# Redesigning a minibinder against an Opitutaceae DNA-binding protein

The target was a DNA-binding protein from unclassified Opitutaceae, possibly just one domain of it.

Target sequence: MKLYADTSFIGSLYLHSDANHGAAVTALERLNTAPQFPLTPFGVVEIENMLSRLEYKGILHSAEVRQIMKMIKNDIGTGLLHSTPLHAYEWLQDTRDLIRKITPLTGTRTLDTMHIALARNSNATHFASFDKNQRKAAAAAKLQLFPSSI

The starting design was a 70-residue minibinder with three helices: MSFREIVSLFAERRRDFLRASAASGRHSPELLEQFYRSMKLRLRLYMQRNGYDVSDDEVADILRFIRRAD

The predicted pose of the binder on its target:
Amino acid sequence: MKLYADTSFIGSLYLHSDANHGAAVTALERLNTAPQFPLTPFGVVEIENMLSRLEYKGILHSAEVRQIMKMIKNDIGTGLLHSTPLHAYEWLQDTRDLIRKITPLTGTRTLDTMHIALARNSNATHFASFDKNQRKAAAAAKLQLFPSSI
Amino acid sequence: MSFREIVSLFAERRRDFLRASAASGRHSPELLEQFYRSMKLRLRLYMQRNGYDVSDDEVADILRFIRRAD
């Protein structure tokens, strides 16, 4: 199973106090095979932005940000996260196609649609997200949802 | 990665988590248990990826060893 995770799912998985942390762990525990999470340079930018904003808001201490980044690095080293190249021209063209076909139906924002385009370009079968609107857009793009229900 | 390297990696993760908890003042038995549950998941997934046939009891034993690494 190849799972493309948006920033909402990654945040839930790595932030132990997050309201959806338990649900993220439980959903992964139920899998019979080890999943692959493609991590593109765009995904890294999104994760770093999320953690930096949480530090700005005072929700995370700088030591906690560093510890989470070390967990991410270790998860790349053990294969939970799979460093995946980014093909920018194809990605942007696929994003434009999705915007034309799906965004009038779902109202999905640019960066969120860019995640869905990457999921497809990474040959993901499932889109991992806790964001209801993102899940709606991913389903419209013919991706299976993970967890299957929230 | 060898067994010793796995144990060392997960012991380092534990020390990093505890150090961050001390620096932030954010700690509780519940957060610590969520951390260990998360590490158990990661260890199990690592073993499955590399073709090891391990039981939940064997994973729990490795985690108990890591908990004592300090």

The site on the target spanned helical residues from L13 to E29 and from A63 to T78, along with loop residues including H16, L31 to Q36, I59 to H61, G79 and L80. All structures and effects on binding described here were computed, not measured. Each round was compared with the baseline, the best design up to that point, and all substitutions were in the binder.

Round 1. The substitution was L to V at position 63, in helix 3, where leucine had no steady target contact. Predicted binding improved, and this became the baseline. Valine made no steady contact either. Binder R13 gained a hydrogen bond to target T78 while some packing elsewhere was lost, so any benefit was probably indirect.

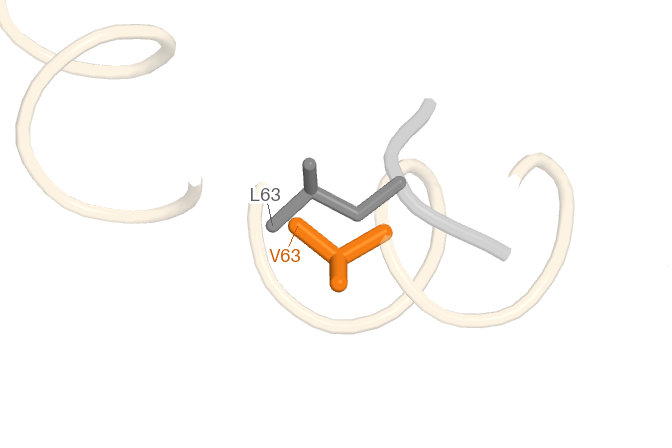
L to V at position 63, with no target residue near enough to draw; close-ups show old side chains in gray, new ones in orange and target residues in blue. Here and below, any dashes link polar atoms that lie close in one sampled model; the text counts only contacts that most of the models share.

Round 2. F to S at position 17 replaced a helix 1 ring that packed against target H16 and Q67. The design ranked far lower. Serine only grazed Q67, suggesting that a small polar side chain left this space underfilled.

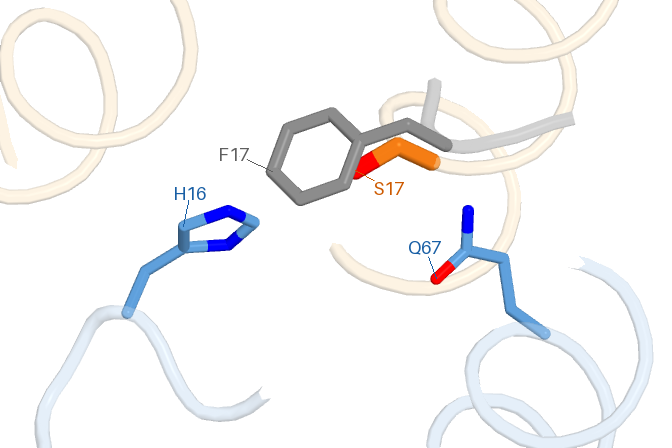
F to S at position 17, with target H16 and Q67.

Round 3. F to M at position 17 came with F to L at position 35, in helix 2. Both rings had rested against target H16. Predicted binding was sharply reduced. Methionine kept the old contacts and added target M71, whereas leucine hardly reached H16. Lost aromatic packing at 35 may have mattered, though neither substitution was tested alone.

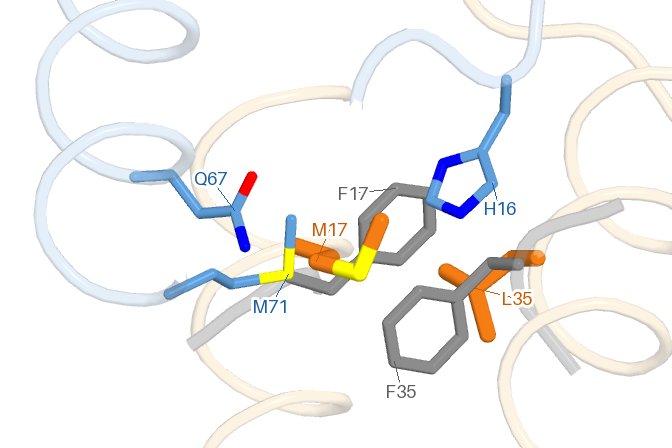
F to M at position 17 and F to L at 35, with target H16, Q67 and M71.

Round 4. This round combined R to A at position 13, A to I at 20, S to N at 38 and L to F at 41. On the target, the old residues had respectively engaged N74, D75 and T78; touched Q67; brushed L13, H16 and H21; and packed against V25, L28 and E29. The combination ranked much lower. Alanine gave up the arginine's salt bridge and hydrogen bonds, while the larger side chains all added contacts. Crowding was possible, but the cause remained unresolved.

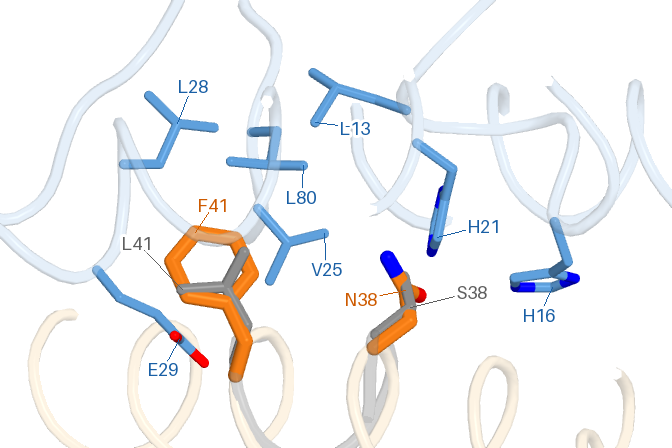
L to F at position 41 and S to N at 38, with target residues including H16, H21, V25 and L28.

Round 5. The substitutions were F to L at position 17, L to H at 31, R to L at 42 and R to F at 49. The old side chains had met target H16 and Q67, H16, D75, and G79, respectively. Predicted binding was essentially unchanged, so the baseline stayed. Leucine at 17 still packed against Q67, histidine hydrogen-bonded to target S17, and phenylalanine reached target Q36. The salt bridge from 42 to D75 vanished, so it appeared dispensable or compensated.

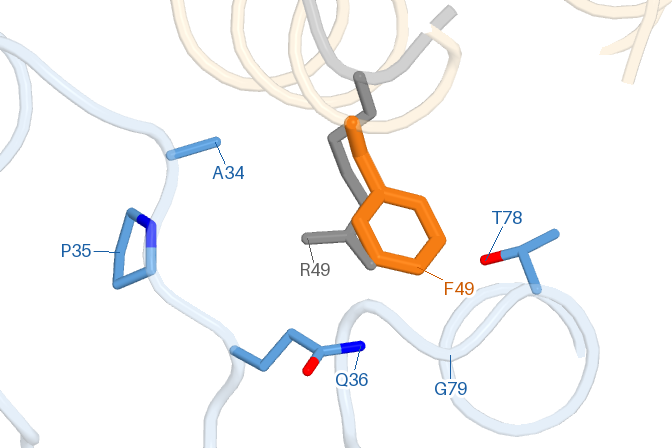
R to F at position 49, with target A34, P35, Q36, T78 and G79.

Round 6. R to P at position 13 and F to V at 17 altered the residues facing target N74, D75, T78, H16 and Q67. With them came R to K at 26, a loop residue paired with target E64, and R to Q at 49, beside target G79. The set was predicted to be neutral. Proline and valine both packed against target M71, lysine kept the E64 salt bridge, and glutamine made only glancing contact. Binder R14 paired with D75, perhaps covering for the missing arginine at 13.

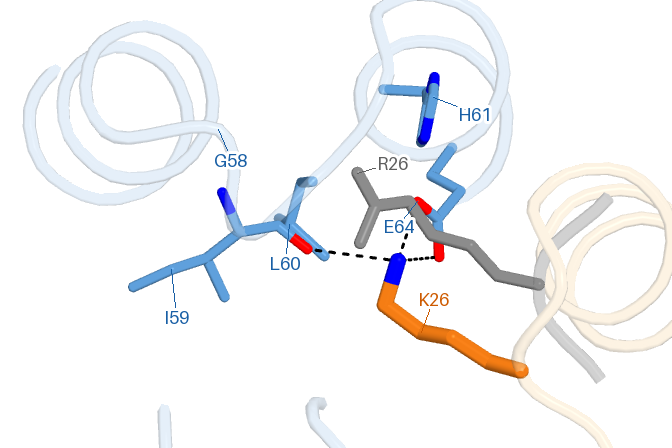
R to K at position 26, with target G58 to H61 and E64.

Round 7. R to Y at position 13 was paired with L to R at 45. The arginine had bonded to target N74, D75 and T78, and the leucine had lain against target A34 and P35. The ranking barely moved. Tyrosine packed against target M71 and hydrogen-bonded to N74, while the new arginine bonded to the target backbone at L28 and P35. These gains may have balanced the lost salt bridge.

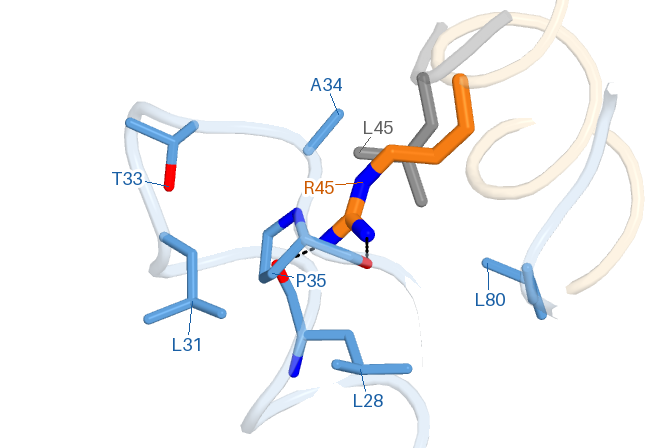
L to R at position 45, with target residues including L28, A34, P35 and L80.

Round 8. S to A at position 38 changed a helix 2 residue that lightly touched target L13, H16 and H21. Predicted binding stayed about the same. Alanine likewise skimmed the surface, suggesting that the hydroxyl contributed little here.

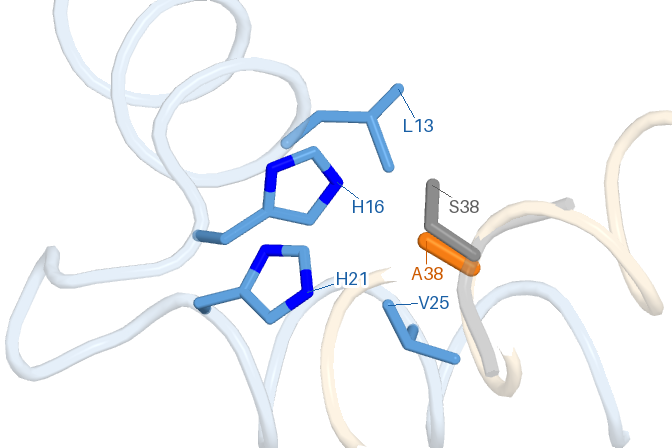
S to A at position 38, with target L13, H16, H21 and V25.

Round 9. R to K at position 26 came with Q to K at 34. The arginine had bonded to target E64 and the backbone of G58 and I59, and the glutamine had packed against target H16 and H21. The pair ranked higher and became the baseline. Binder K26 retained the E64 and I59 bonds, and K34 touched only H16. These contacts did not explain the gain, and neither substitution could be credited alone.

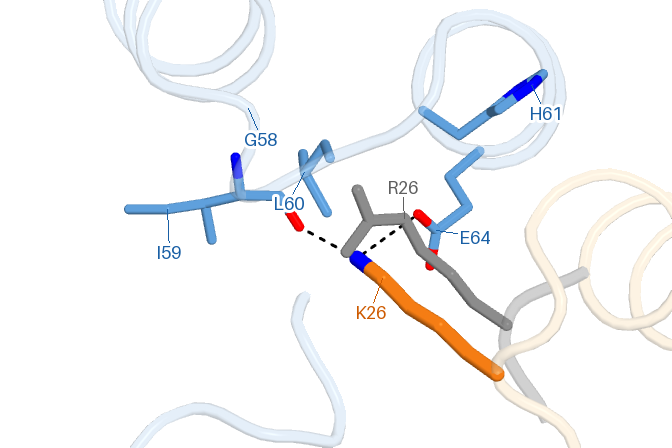
R to K at position 26, with target residues including I59 and E64.

Round 10. Helix 2 received R to A at position 44, Y to E at 46, Q to K at 48 and R to Q at 49. Binder R44 and Q48 had hydrogen-bonded to the target backbone between L28 and A34, while Y46 and R49 engaged the stretch from N74 to L80. Predicted binding dropped steeply, and no reliable complex emerged. Replacing tyrosine with an acid beside target D75 could have cost packing and added repulsion.

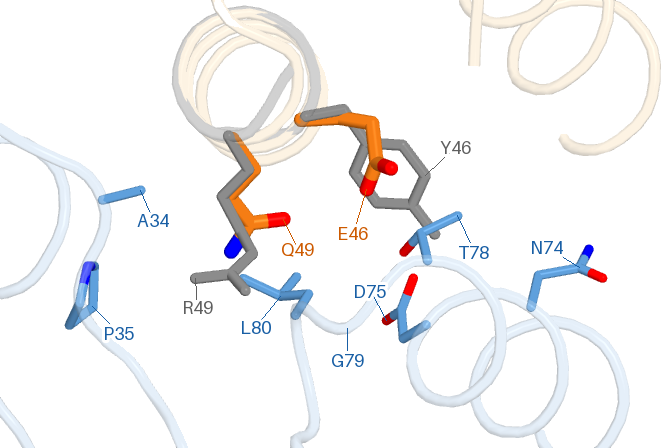
R to Q at position 49 and Y to E at 46, overlaid on the baseline pose with target residues including D75, T78 and L80.

Round 11. Q to G at position 48 removed a side chain that packed against target T33 and bonded to the backbone of N32 and A34. This was predicted to be neutral. Glycine made no steady contact, and binder R44 also lost its backbone hydrogen bonds, so neither set of bonds seemed essential.

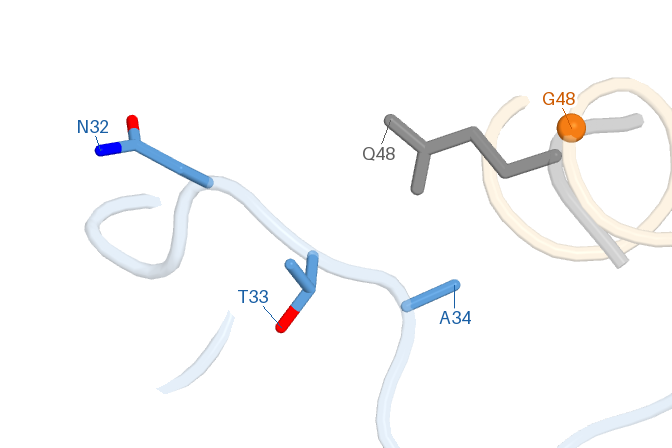
Q to G at position 48, with target N32, T33 and A34.

Round 12. The round made A to Q at position 23, L to Q at 41, R to Y at 44 and Q to N at 48. The alanine had grazed target H61 and A63, the leucine had covered target V25, L28 and E29, and the others had bonded to the backbone from L28 to A34. The variant ranked far lower, with no dependable binding pose. A polar amide plausibly suited V25 and L28 poorly, although the other substitutions could have contributed.

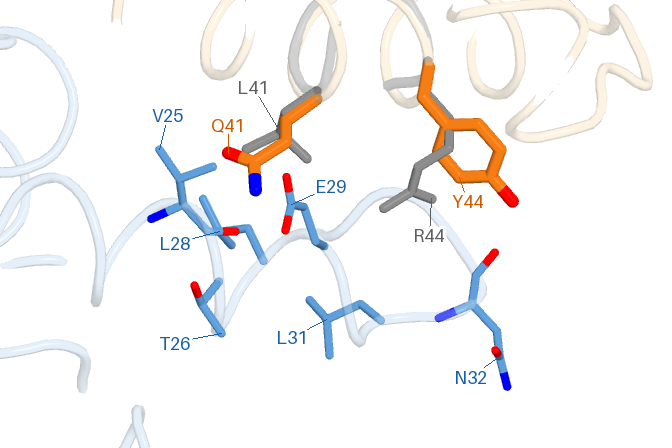
L to Q at position 41 and R to Y at 44, overlaid on the baseline pose with target residues including V25, L28 and E29.

Round 13. D to N at position 16 and A to N at 20 were joined by F to R at 35 and Q to L at 48. Their former target partners were, respectively, K70; A63, E64 and Q67; H16; and N32 to A34. The set was predicted to be strongly deleterious. Neither asparagine held a steady contact, arginine still touched H16, and leucine barely met the loop. Target K70 lost its salt bridges to both binder D16 and E12, one plausible cause.

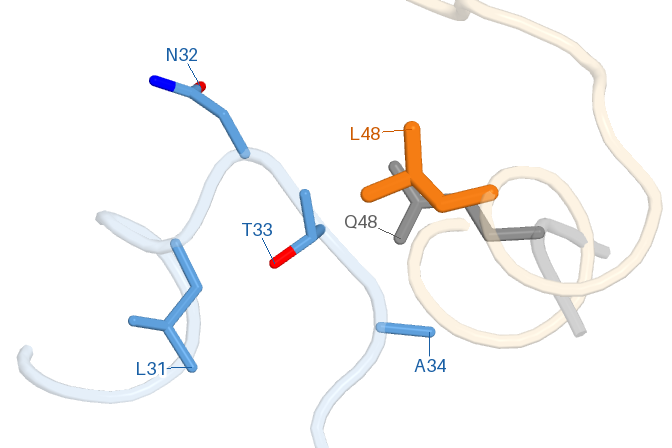
Q to L at position 48, with target L31 to A34.

Round 14. The substitutions were E to I at position 12, F to N at 17, S to E at 38 and L to I at 41. On the target, the originals had respectively paired with K70, packed against H16 and Q67, brushed the area around H21, and covered V25, L28 and E29. Predicted binding was greatly reduced, and the binder could not be placed confidently. A small polar residue at 17 echoed round 2, but the blame could not be apportioned.

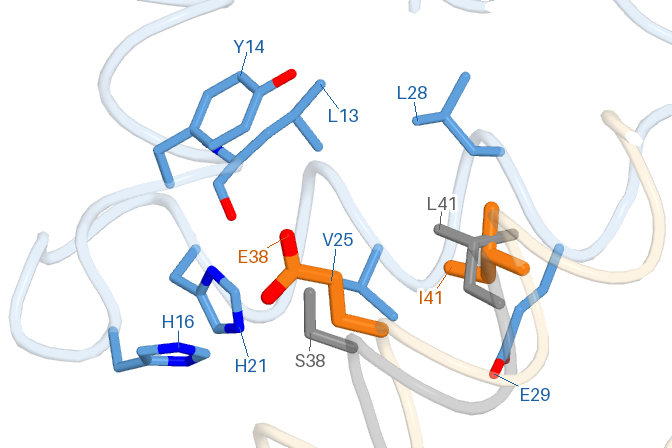
L to I at position 41 and S to E at 38, with target residues including H16, H21, V25 and L28.

Round 15. K to Y at position 26 accompanied F to L at 35, R to V at 44 and Y to N at 46. These had respectively engaged target I59 and E64, H16, the backbone around E29, and the patch around D75 and T78. The result ranked far below the baseline. Tyrosine and valine lacked steady contacts, though leucine still met H16 and asparagine bonded to D75 and T78. Losing the E64 salt bridge may have hurt, as may binder R13 settling near the like-charged target K70.

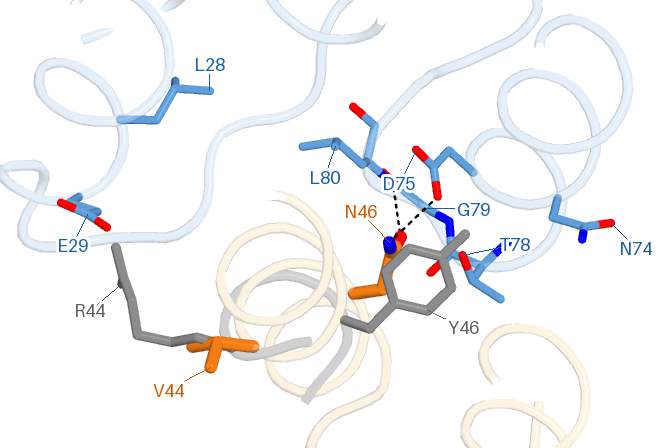
Y to N at position 46 and R to V at 44, with target residues including E29, D75, T78 and L80.

Round 16. D to R at position 16 reversed the charge paired with target K70, alongside F to L at 35, against target H16. Predicted binding fell heavily, leaving no trustworthy pose. Repulsion from K70 was a reasonable explanation, but leucine at 35 had also featured in earlier large losses.

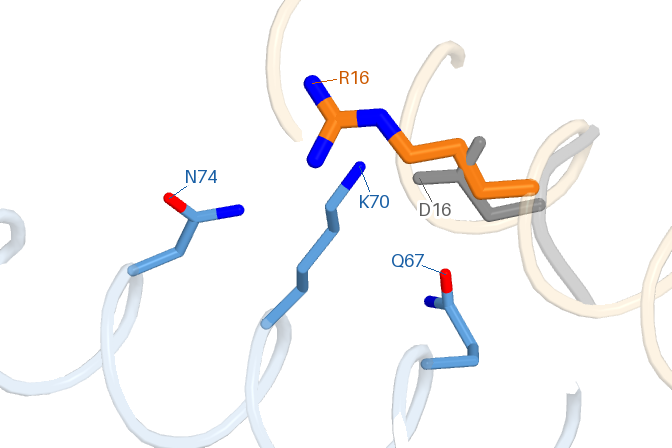
D to R at position 16, with target Q67, K70 and N74.

Round 17. L to H at position 41 and R to T at 44 changed the residues covering target V25, L28 and E29 and bonding to the nearby backbone. The pair was predicted to be highly deleterious, and its placement was uncertain. Histidine may have fitted the leucine's largely nonpolar patch poorly, and threonine lacked arginine's reach.

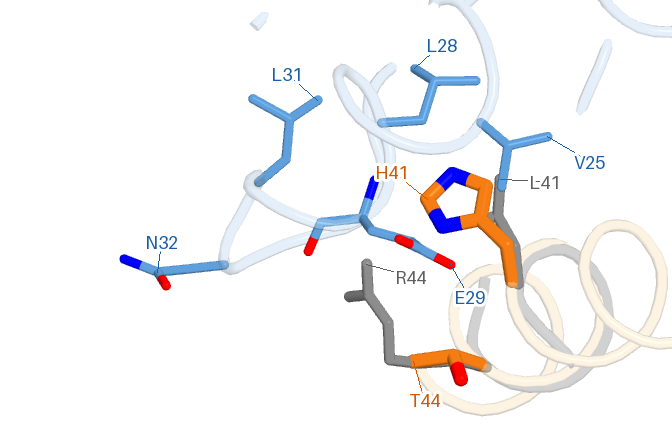
L to H at position 41 and R to T at 44, overlaid on the baseline pose with target V25, L28, E29, L31 and N32.

Round 18. F to Y at position 17 added a hydroxyl to the ring between target H16 and Q67. Predicted binding was effectively unchanged. Tyrosine kept only the Q67 contact, suggesting, as leucine and valine had, that this position need not touch H16.

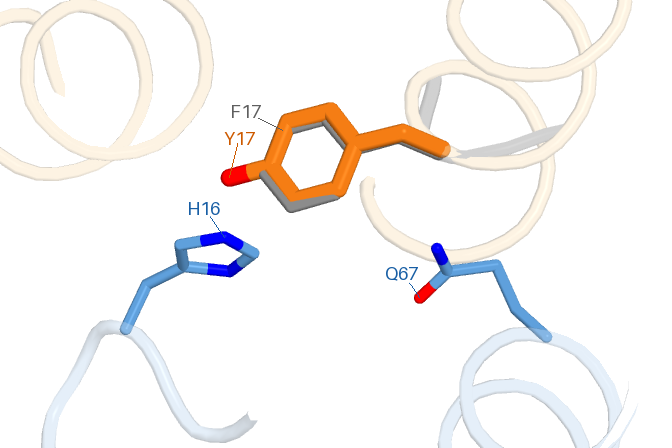
F to Y at position 17, with target H16 and Q67.

Round 19. This round made L to N at position 31, R to F at 42, M to F at 47 and D to P at 53. The leucine had touched target H16, the arginine had engaged target L13, Y14 and D75, and the others had no steady target contact. Predicted binding improved, and all four were kept. Only binder F42 held steady contacts, packing against target L13, Y14 and L80. A ring plausibly suited that hydrophobic patch, though its effect was not isolated.

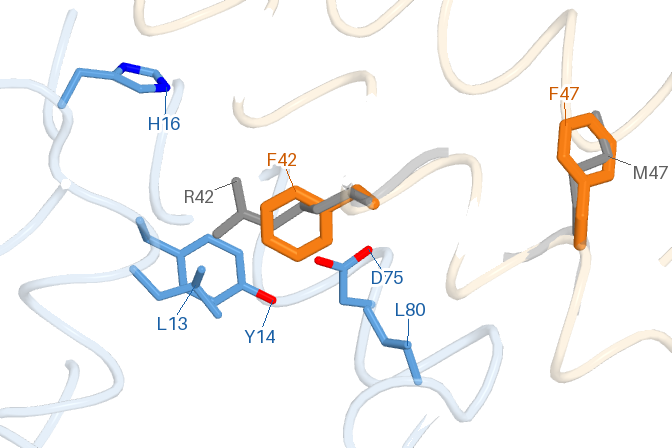
R to F at position 42 and M to F at 47, with target L13, Y14, H16, D75 and L80.

The best design combined the substitutions from rounds 1, 9 and 19. It ranked far higher than the start, with a confidently predicted interface.

Final sequence: MSFREIVSLFAERRRDFLRASAASGKHSPENLEKFYRSMKLFLRLYFQRNGYPVSDDEVADIVRFIRRAD

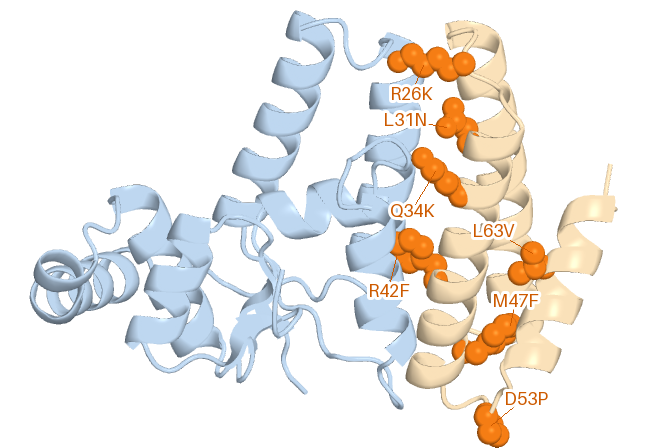
The final complex, with the target in pale blue, the binder in pale orange and substituted side chains as orange spheres.

For this target, the predictions favored nonpolar packing flanked by complementary charges. The packing came from binder F17 against target H16 and Q67, F35 against H16, L41 against V25 and L28, F42 against L13, Y14 and L80, and Y46 against D75, T78 and L80. Around it, acids at binder positions 12 and 16 met target K70, lysine or arginine at 26 met E64, and arginines at 37 and 44 met the region around E29.

Position 17 tolerated tyrosine and, in combinations, leucine or valine, while positions 13, 48 and 49 had some latitude. The predictions argued against a small polar residue at 17 and against removing or reversing the charges facing K70 and E64. They also favored keeping F35, L41, R44 and Y46. The evidence for those residues and charges was less direct, because each was only ever replaced alongside other substitutions.